The starting design was an 88-residue minibinder that lay against a bacterial recombinase family protein. Its first helix rested on the target's helices, mixing hydrophobic contacts with salt bridges, while its strands and loops reached along a target loop and toward the C-terminus.

The target sequence: MEQKRAWIYCRLALNGPESAELLTAQRSRLETYAKEQSFEIVGTSSDIASGIGFDNRTGLVEFQNEAADGNVDILLVSDLSRLGQASEATLQYWFLLRDFNVSVHTADSGKVDMSVDPIIEKILSWA

The starting binder: MKIEKYENHIVVIIEKLGDLSKYSKENLESKLEEILRELFEEAKKEGYKYLIEKGGYTEEEVEKNFSPLPFVGIEPGKITAILQIYKN

Computed backbone of the complex, before any changes:
């Protein structure tokens, strides 16, 4: 009934001479996706940070603050690795977003199934 | 527990040892959520305590002017909670 409100988050692992152009390309692709889905873009942010959880993530904090206030329905990223290392991405999204009622979309695959079943099966396989 | 200071934030790292593979499939998701919530509440408490005792902030300042951001690691026998705490 109402238009979904989307936040665009972009990340590069390394700073370099083309960082601004690469971040702009990520954002432009996601803006096109949001337009195709008729999402309202309510904010954008970005970080240049490695996949591990030590680097400055001010851009992700901006998203988190707006999502916690109930202002965001959709998180848009180029792919799942933008929030963390690929092997932990589903768990990271699940834990980060579970309290905010936010779904995740990627530009190349659309809405992401944020089930933790794969990580649950991985843990059980350690037995 | 370990706390690392960076220019714009601190990082609180807490590890929990334990064998998660012993839980049934039906119970493991809720148990994982319970463990993670407990670890991150502890990490936030310890990080705010550090900011008060070592950083010179008041309790009001840490509650209002800092933003916690969680990251999770998991491997056989261990869960790692990594909490970044940013000054706004």
């Amino acid at each position: 009934m109402e238009q979904k409100r989307a936040w665009i988050y972009c990340r590069l692992a390394l700073n370099g001479p083309e960082s601004a152009e690469l971040l702009t390309a990520q954002r432009s692709r996601l803006e096109t996706y949001a337009k195709e889905q008729s999402f309202e873009i309510v904010g954008t942010s970005s970080d240049i940070a490695s996949g591990i959880g030590f680097d400055n993530r001010t851009g992700l904090v901006e998203f988190q603050n707006e999502a916690a206030d109930g202002n965001v329905d959709i998180l848009l990223v180029s792919d799942l690795s933008r929030l963390g290392q690929a092997s932990e991405a589903t768990l990271q999204y699940w834990f980060l977003l579970r309290d905010f009622n936010v779904s995740v979309h990627t530009a190349d695959s659309g809405k992401v199934d944020m089930s933790v079943d794969p990580i649950i099966e991985k843990i059980l396989s350690w037995a | 527990m370990k706390i690392e200071k960076y220019e714009n934030h601190i990082v609180v790292i807490i590890e929990k040892l334990g064998d998660l593979s012993k839980y049934s499939k039906e119970n493991l998701e809720s148990k994982l959520e319970e463990i993670l919530r407990e670890l991150f509440e502890e990490a936030k408490k310890e990080g705010y305590k550090y900011l008060i005792e070592k950083g010179g902030y008041t309790e009001e300042e840490v509650e209002k002017n800092f933003s916690p951001l969680p990251f999770v690691g998991i491997e056989p026998g261990k869960i790692t909670a990594i909490l970044q705490i940013y000054k706004n």

Every structure and outcome here was computed, with effects judged from a predicted interface rather than measured. Each variant was compared with the parent sequence, the best design up to that point. Substituted residues are always the binder's, and their contact partners the target's.

The first variant changed Leu28 to Asn, Glu29 to Ala and Glu33 to Leu. Leu28 had nestled against target Ile120, Ile123 and Leu124, Glu29 had met Val116, and Glu33 had paired with Arg98. Carrying these substitutions, the binder was predicted to attach less firmly. Leu33 found Phe95 and Ile120, but Ala29 made only glancing contacts and Asn28 nothing lasting. Losing a hydrophobic anchor, along with the salt bridges from binder Glu33 and Lys25, may have been the cost.

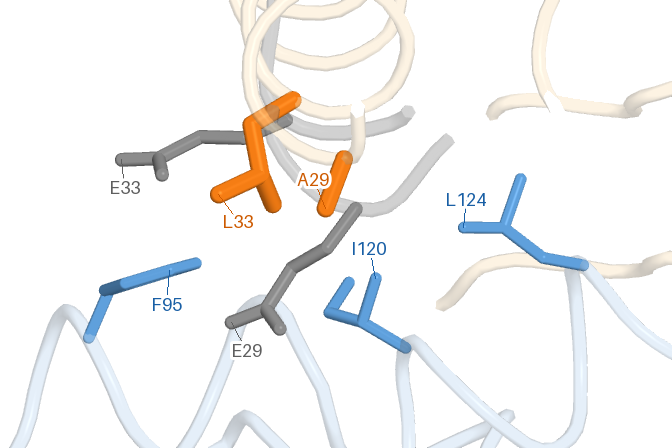
Glu29 to Ala and Glu33 to Leu near target Phe95, Ile120 and Leu124, with the old binder overlaid on the new pose (old side chains gray, new orange, target blue). Here and below, any dashes link polar atoms that lie close in one sampled model; the discussion ignores those that don't recur across predictions.

Next came Arg37 to Phe, Leu69 to Val and Gln84 to Ser. Arg37 had formed a salt bridge with target Asp99, Leu69 had lain against Arg57, Leu60 and Val61, and Gln84 had hydrogen-bonded to the Gly53 backbone. Predicted binding was on par with the parent's, so the parent stayed. Ser84 kept the hydrogen bond, while Phe37 lost contact and Val69 loosened, suggesting some slack at these positions.

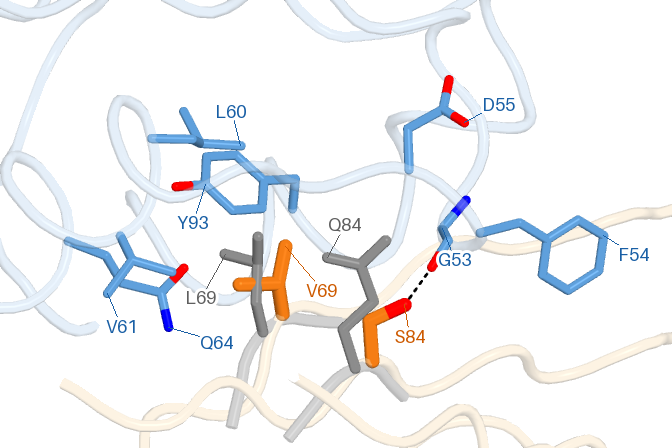
Leu69 to Val and Gln84 to Ser near target Gly53, Leu60 and Val61.

Another variant took Phe40 to Leu, Leu69 to Tyr and Glu75 to Ile. Of these, only Leu69 had substantial contacts, though Glu75 brushed target Trp126. The substitutions seemed to leave predicted affinity lower, and the binder could not be placed reliably. Tyrosine may have been too bulky for Leu69's niche.

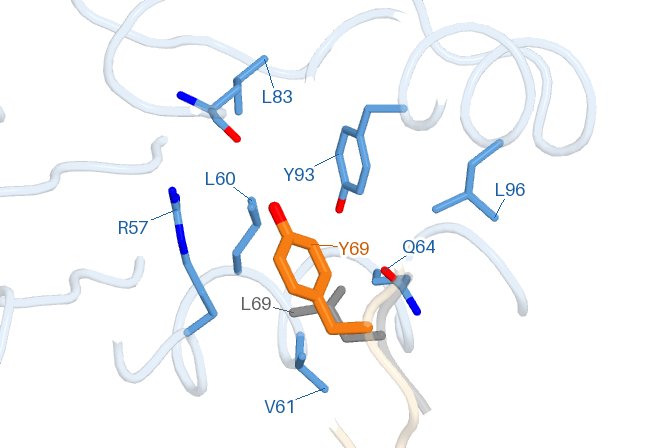
Leu69 to Tyr near target Arg57, Leu60 and Val61.

Val11 to Ile, Lys25 to Met and Leu36 to Val followed. Val11 had grazed target Gly53, Lys25 had met Glu121 and Leu124, and Leu36 had rested on Leu91 and Phe95. The modelled binder appeared to bind far less tightly, with no dependable pose. Methionine cannot form a salt bridge, and valine is shorter and less comfortable in a helix, so either could have contributed.

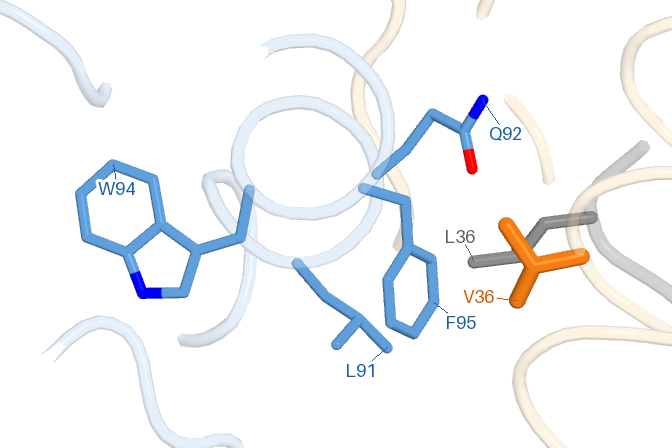
Leu36 to Val near target Leu91 and Phe95.

Leu20 to Gln, Leu32 to Lys and Phe71 to Asp replaced side chains that had touched target Ile123, Leu91 and, lightly, Arg57 and Leu83, respectively. Relative to the parent, this variant probably bound far worse in the prediction. Its placement was uncertain, but polar or charged groups plausibly suited the leucines' greasy partners poorly.

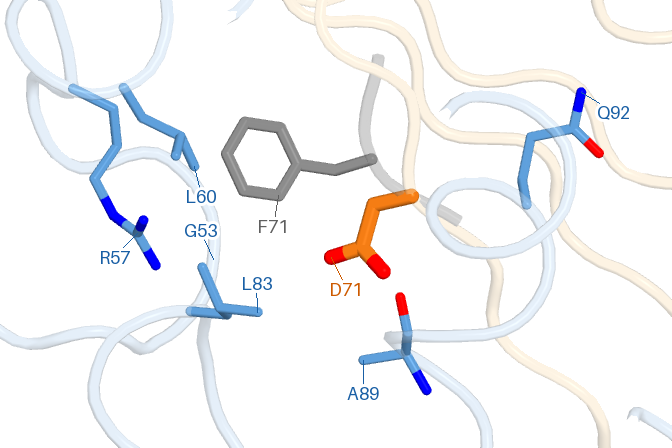
Phe71 to Asp near target Arg57 and Leu83.

The next variant combined Leu28 to His, Leu36 to Phe and Phe71 to Tyr, altering both leucines' hydrophobic contacts and a peripheral aromatic. It was predicted to grip the target far worse. No trustworthy pose emerged; rigid rings may have fitted badly where leucines had sat.

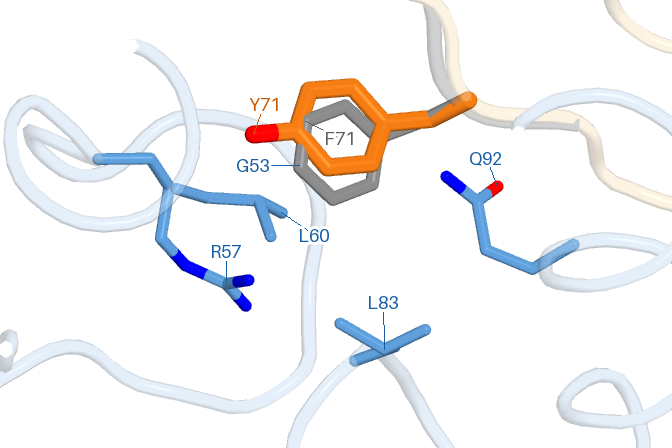
Phe71 to Tyr, overlaid on the parent's pose, near target Arg57 and Leu83.

Ser21 to Ala, Ile74 to Ala and Glu75 to Gln all involved neighbors of target Trp126, with Ser21 also touching Ala127 and Ile74 touching Ile123. The binder was expected to attach with about equal firmness, and the parent was kept. Ala74 still reached Trp126, met Ile119 and made a backbone hydrogen bond to Lys122, perhaps offsetting its lost bulk. Ala21 and Gln75 made only faint contacts.

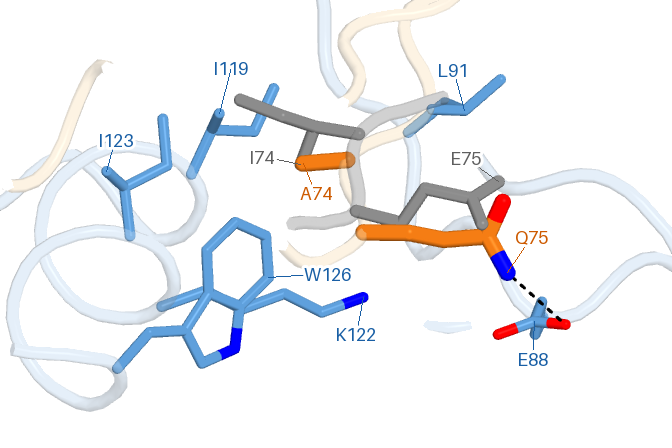
Ile74 to Ala and Glu75 to Gln near target Ile119, Lys122 and Trp126.

Then came Pro70 to Trp, Glu75 to Trp and Tyr86 to Lys. Pro70 had touched target Leu96 and Glu75 had skimmed Trp126, while Tyr86 had lain against Asn56, Arg57 and Val61, hydrogen-bonding to the loop's backbone. Computed binding was far worse than the parent's, and the pose was unresolved. Two large tryptophans, or a lysine beside target Arg57, could have been responsible.

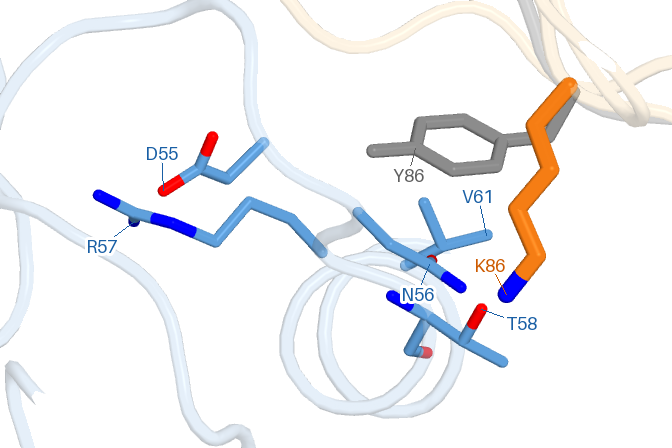
Tyr86 to Lys, overlaid on the parent's pose, near target Asp55, Asn56 and Arg57.

Val11 to Ser, Ile13 to Trp and Phe71 to Ser changed residues with at most fleeting target contacts. Predicted affinity seemed to stay about where it was, and so did the parent. Ser71 gained a hydrogen bond to target Arg57, while Ser11 and Trp13 held no steady contact. The ring at position 71 was apparently dispensable.

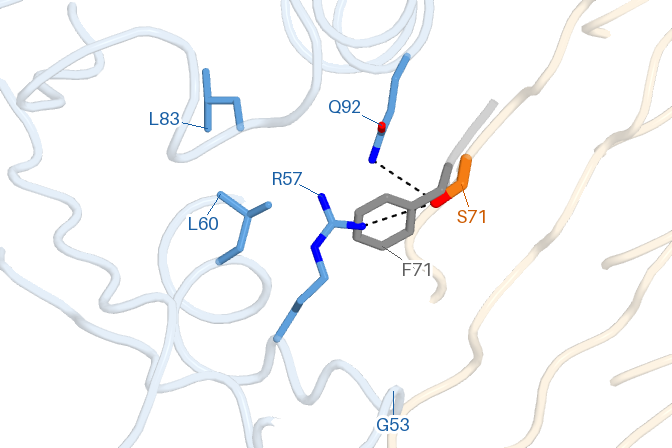
Phe71 to Ser near target Arg57 and Leu83.

Leu20 to Ile, Glu33 to Gln and Phe71 to Thr revisited the contact with target Ile123, the salt bridge to Arg98 and that same peripheral ring. The modelled binder appeared to bind about as tightly, and nothing was carried forward. Ile20 preserved its contact, Gln33 leaned on Phe95, and Thr71 met Ala89. The Arg98 salt bridge did not seem essential.

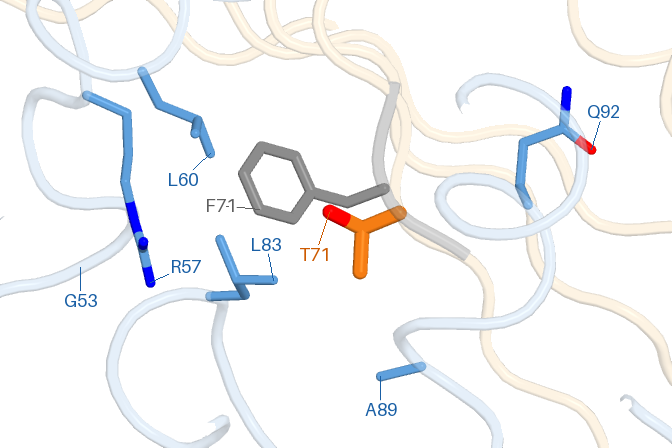
Phe71 to Thr near target Arg57, Leu83 and Ala89.

Leu32 to Phe, Ser67 to Gly and Tyr86 to His came together. Leu32 had rested on target Leu91, Ser67 had brushed Val61 and Asn65, and Tyr86 had held the loop around Arg57. Against the parent, the prediction was that this variant probably bound far worse. With its position uncertain, crowding by Phe32 or extra flexibility from Gly67 remained guesses.

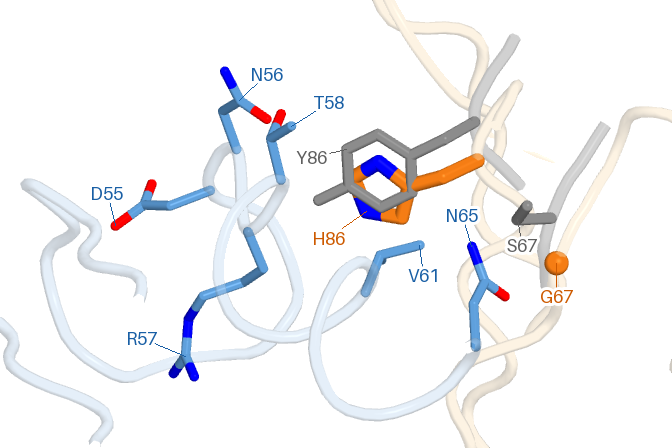
Tyr86 to His and Ser67 to Gly near target Arg57, Val61 and Asn65.

The following variant joined His9 to Phe, Pro76 to Leu and Tyr86 to His. His9 had grazed target Phe54, Asp55 and Asn56, beside Tyr86's site, and Pro76 had touched Trp126. This binder was predicted to grip better, and all three substitutions entered the parent sequence. Phe9 settled against those three loop residues, His86 hydrogen-bonded to the backbone of Arg57 and Thr58, and Leu76 stayed on Trp126. Binder Glu4, Tyr6 and Ile82 also gained contacts with Phe54, so fuller coverage of this loop probably helped. His86 alone was thus unlikely to explain the previous variant's loss.

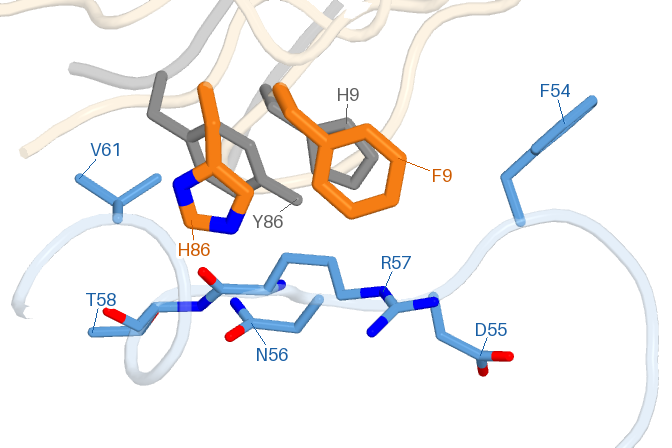
Tyr86 to His and His9 to Phe near target Phe54, Asn56, Arg57 and Thr58.

On this parent came Leu20 to Phe, Lys25 to His and Leu28 to Phe, whose original side chains together covered target Ile120, Ile123 and Leu124. The binder was predicted to attach far less firmly and had no reliable placement. Three rings may have overcrowded that patch.

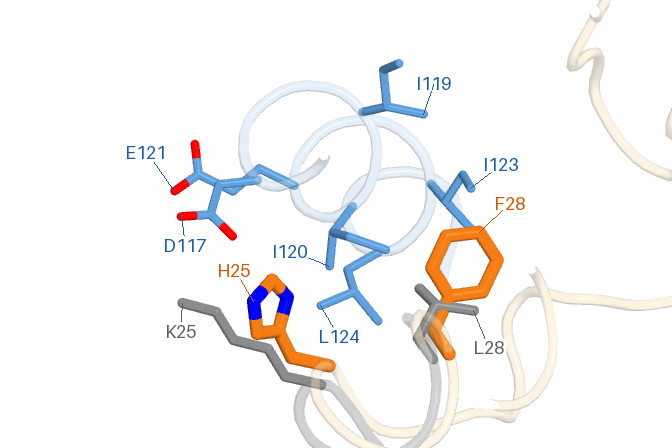
Leu28 to Phe and Lys25 to His, overlaid on the parent's pose, near target Ile120, Ile123 and Leu124.

Tyr6 to Ile, Leu28 to Phe and Phe71 to Leu altered a contact and backbone hydrogen bond with target Phe54, that same hydrophobic patch, and light touches on Leu83 and Ala89. Modelled binding was far worse than the parent's, without a credible pose. Isoleucine lacks Tyr6's hydroxyl, and Leu28 again fell under suspicion, though it was never changed alone.

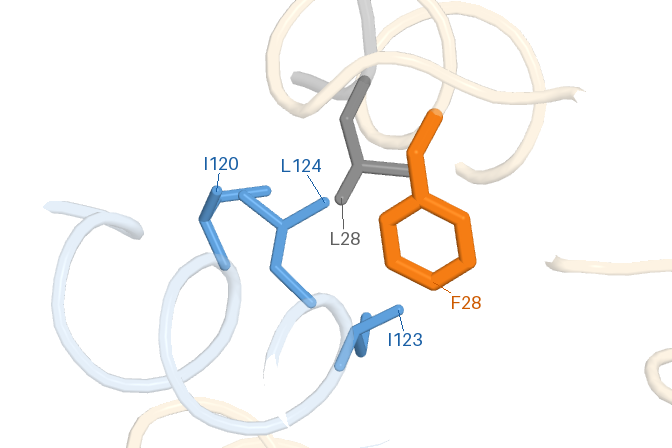
Leu28 to Phe, overlaid on the parent's pose, near target Ile120, Ile123 and Leu124.

Asn8 to Asp, Phe40 to Tyr and Val72 to Ala were tried next. Asn8 had skimmed target Asn56, Phe40 now touched Gln92, and Val72 lay against Ala89, joined by a backbone hydrogen bond. These substitutions seemed to leave predicted affinity far lower, with the pose in doubt. The contacts offered no clear explanation, although alanine favors strands less than valine does.

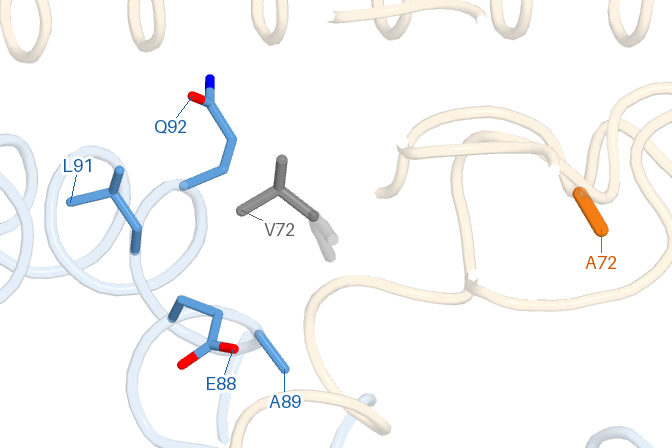
Val72 to Ala, overlaid on the parent's pose, near target Ala89 and Gln92.

Leu17 to Glu, Glu29 to Ala and Pro68 to Gly formed another variant. Leu17 had no lasting contact, Glu29 touched target Val116 close to the like-charged Asp117, and Pro68's backbone hydrogen-bonded to Gln64. The modelled binder appeared to bind more tightly, and all three were kept. Ala29 rested on Ile120, Gly68 retained the hydrogen bond, Glu17 stayed clear, and binder Arg37 regained its salt bridge to Asp99. Relieving charge repulsion may have helped, though Ala29 had also been part of the first, weaker variant.

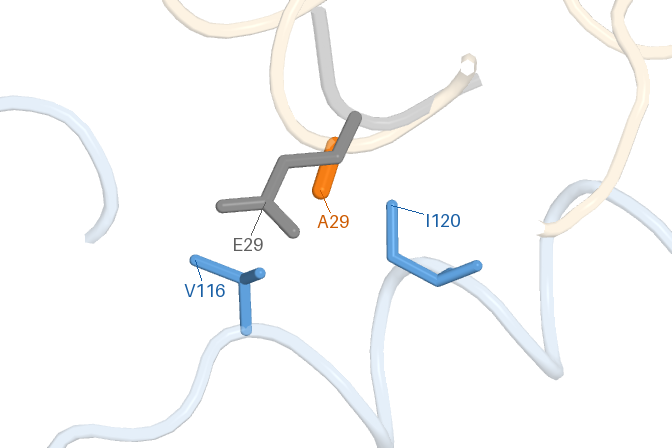
Glu29 to Ala near target Val116 and Ile120.

That variant was the best overall, with a confidently modelled interface and far better predicted binding than the start. It carried Phe9, Glu17, Ala29, Gly68, Leu76 and His86.

The final binder: MKIEKYENFIVVIIEKEGDLSKYSKENLASKLEEILRELFEEAKKEGYKYLIEKGGYTEEEVEKNFSGLPFVGIELGKITAILQIHKN

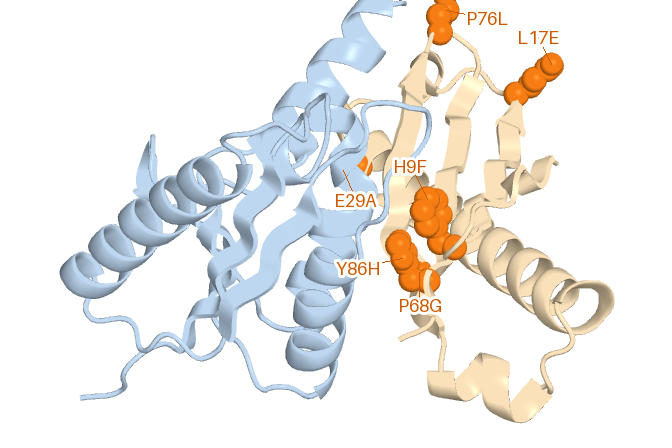
The final complex, target pale blue and binder pale orange, with side chains that differ from the start as orange spheres.

With the caution that substitutions always came in groups, the predictions favor a binder that covers two regions. The target loop from Phe54 to Arg57 seems to want aromatic rings at binder positions 6 and 9, and a hydrogen-bonding ring such as histidine at 86. On the target's helices, they favor leucine at binder position 28 against Ile120, Ile123 and Leu124, leucines at 32 and 36 against Leu91, and leucine or isoleucine at 20. Modest aliphatic side chains suit positions 69 and 72, and alanine rather than an acid may suit 29. The individual salt bridges look negotiable, and position 71 tolerates serine or threonine. What the predictions discourage most is putting rings or polar groups in place of the leucines at 20, 28, 32 and 36.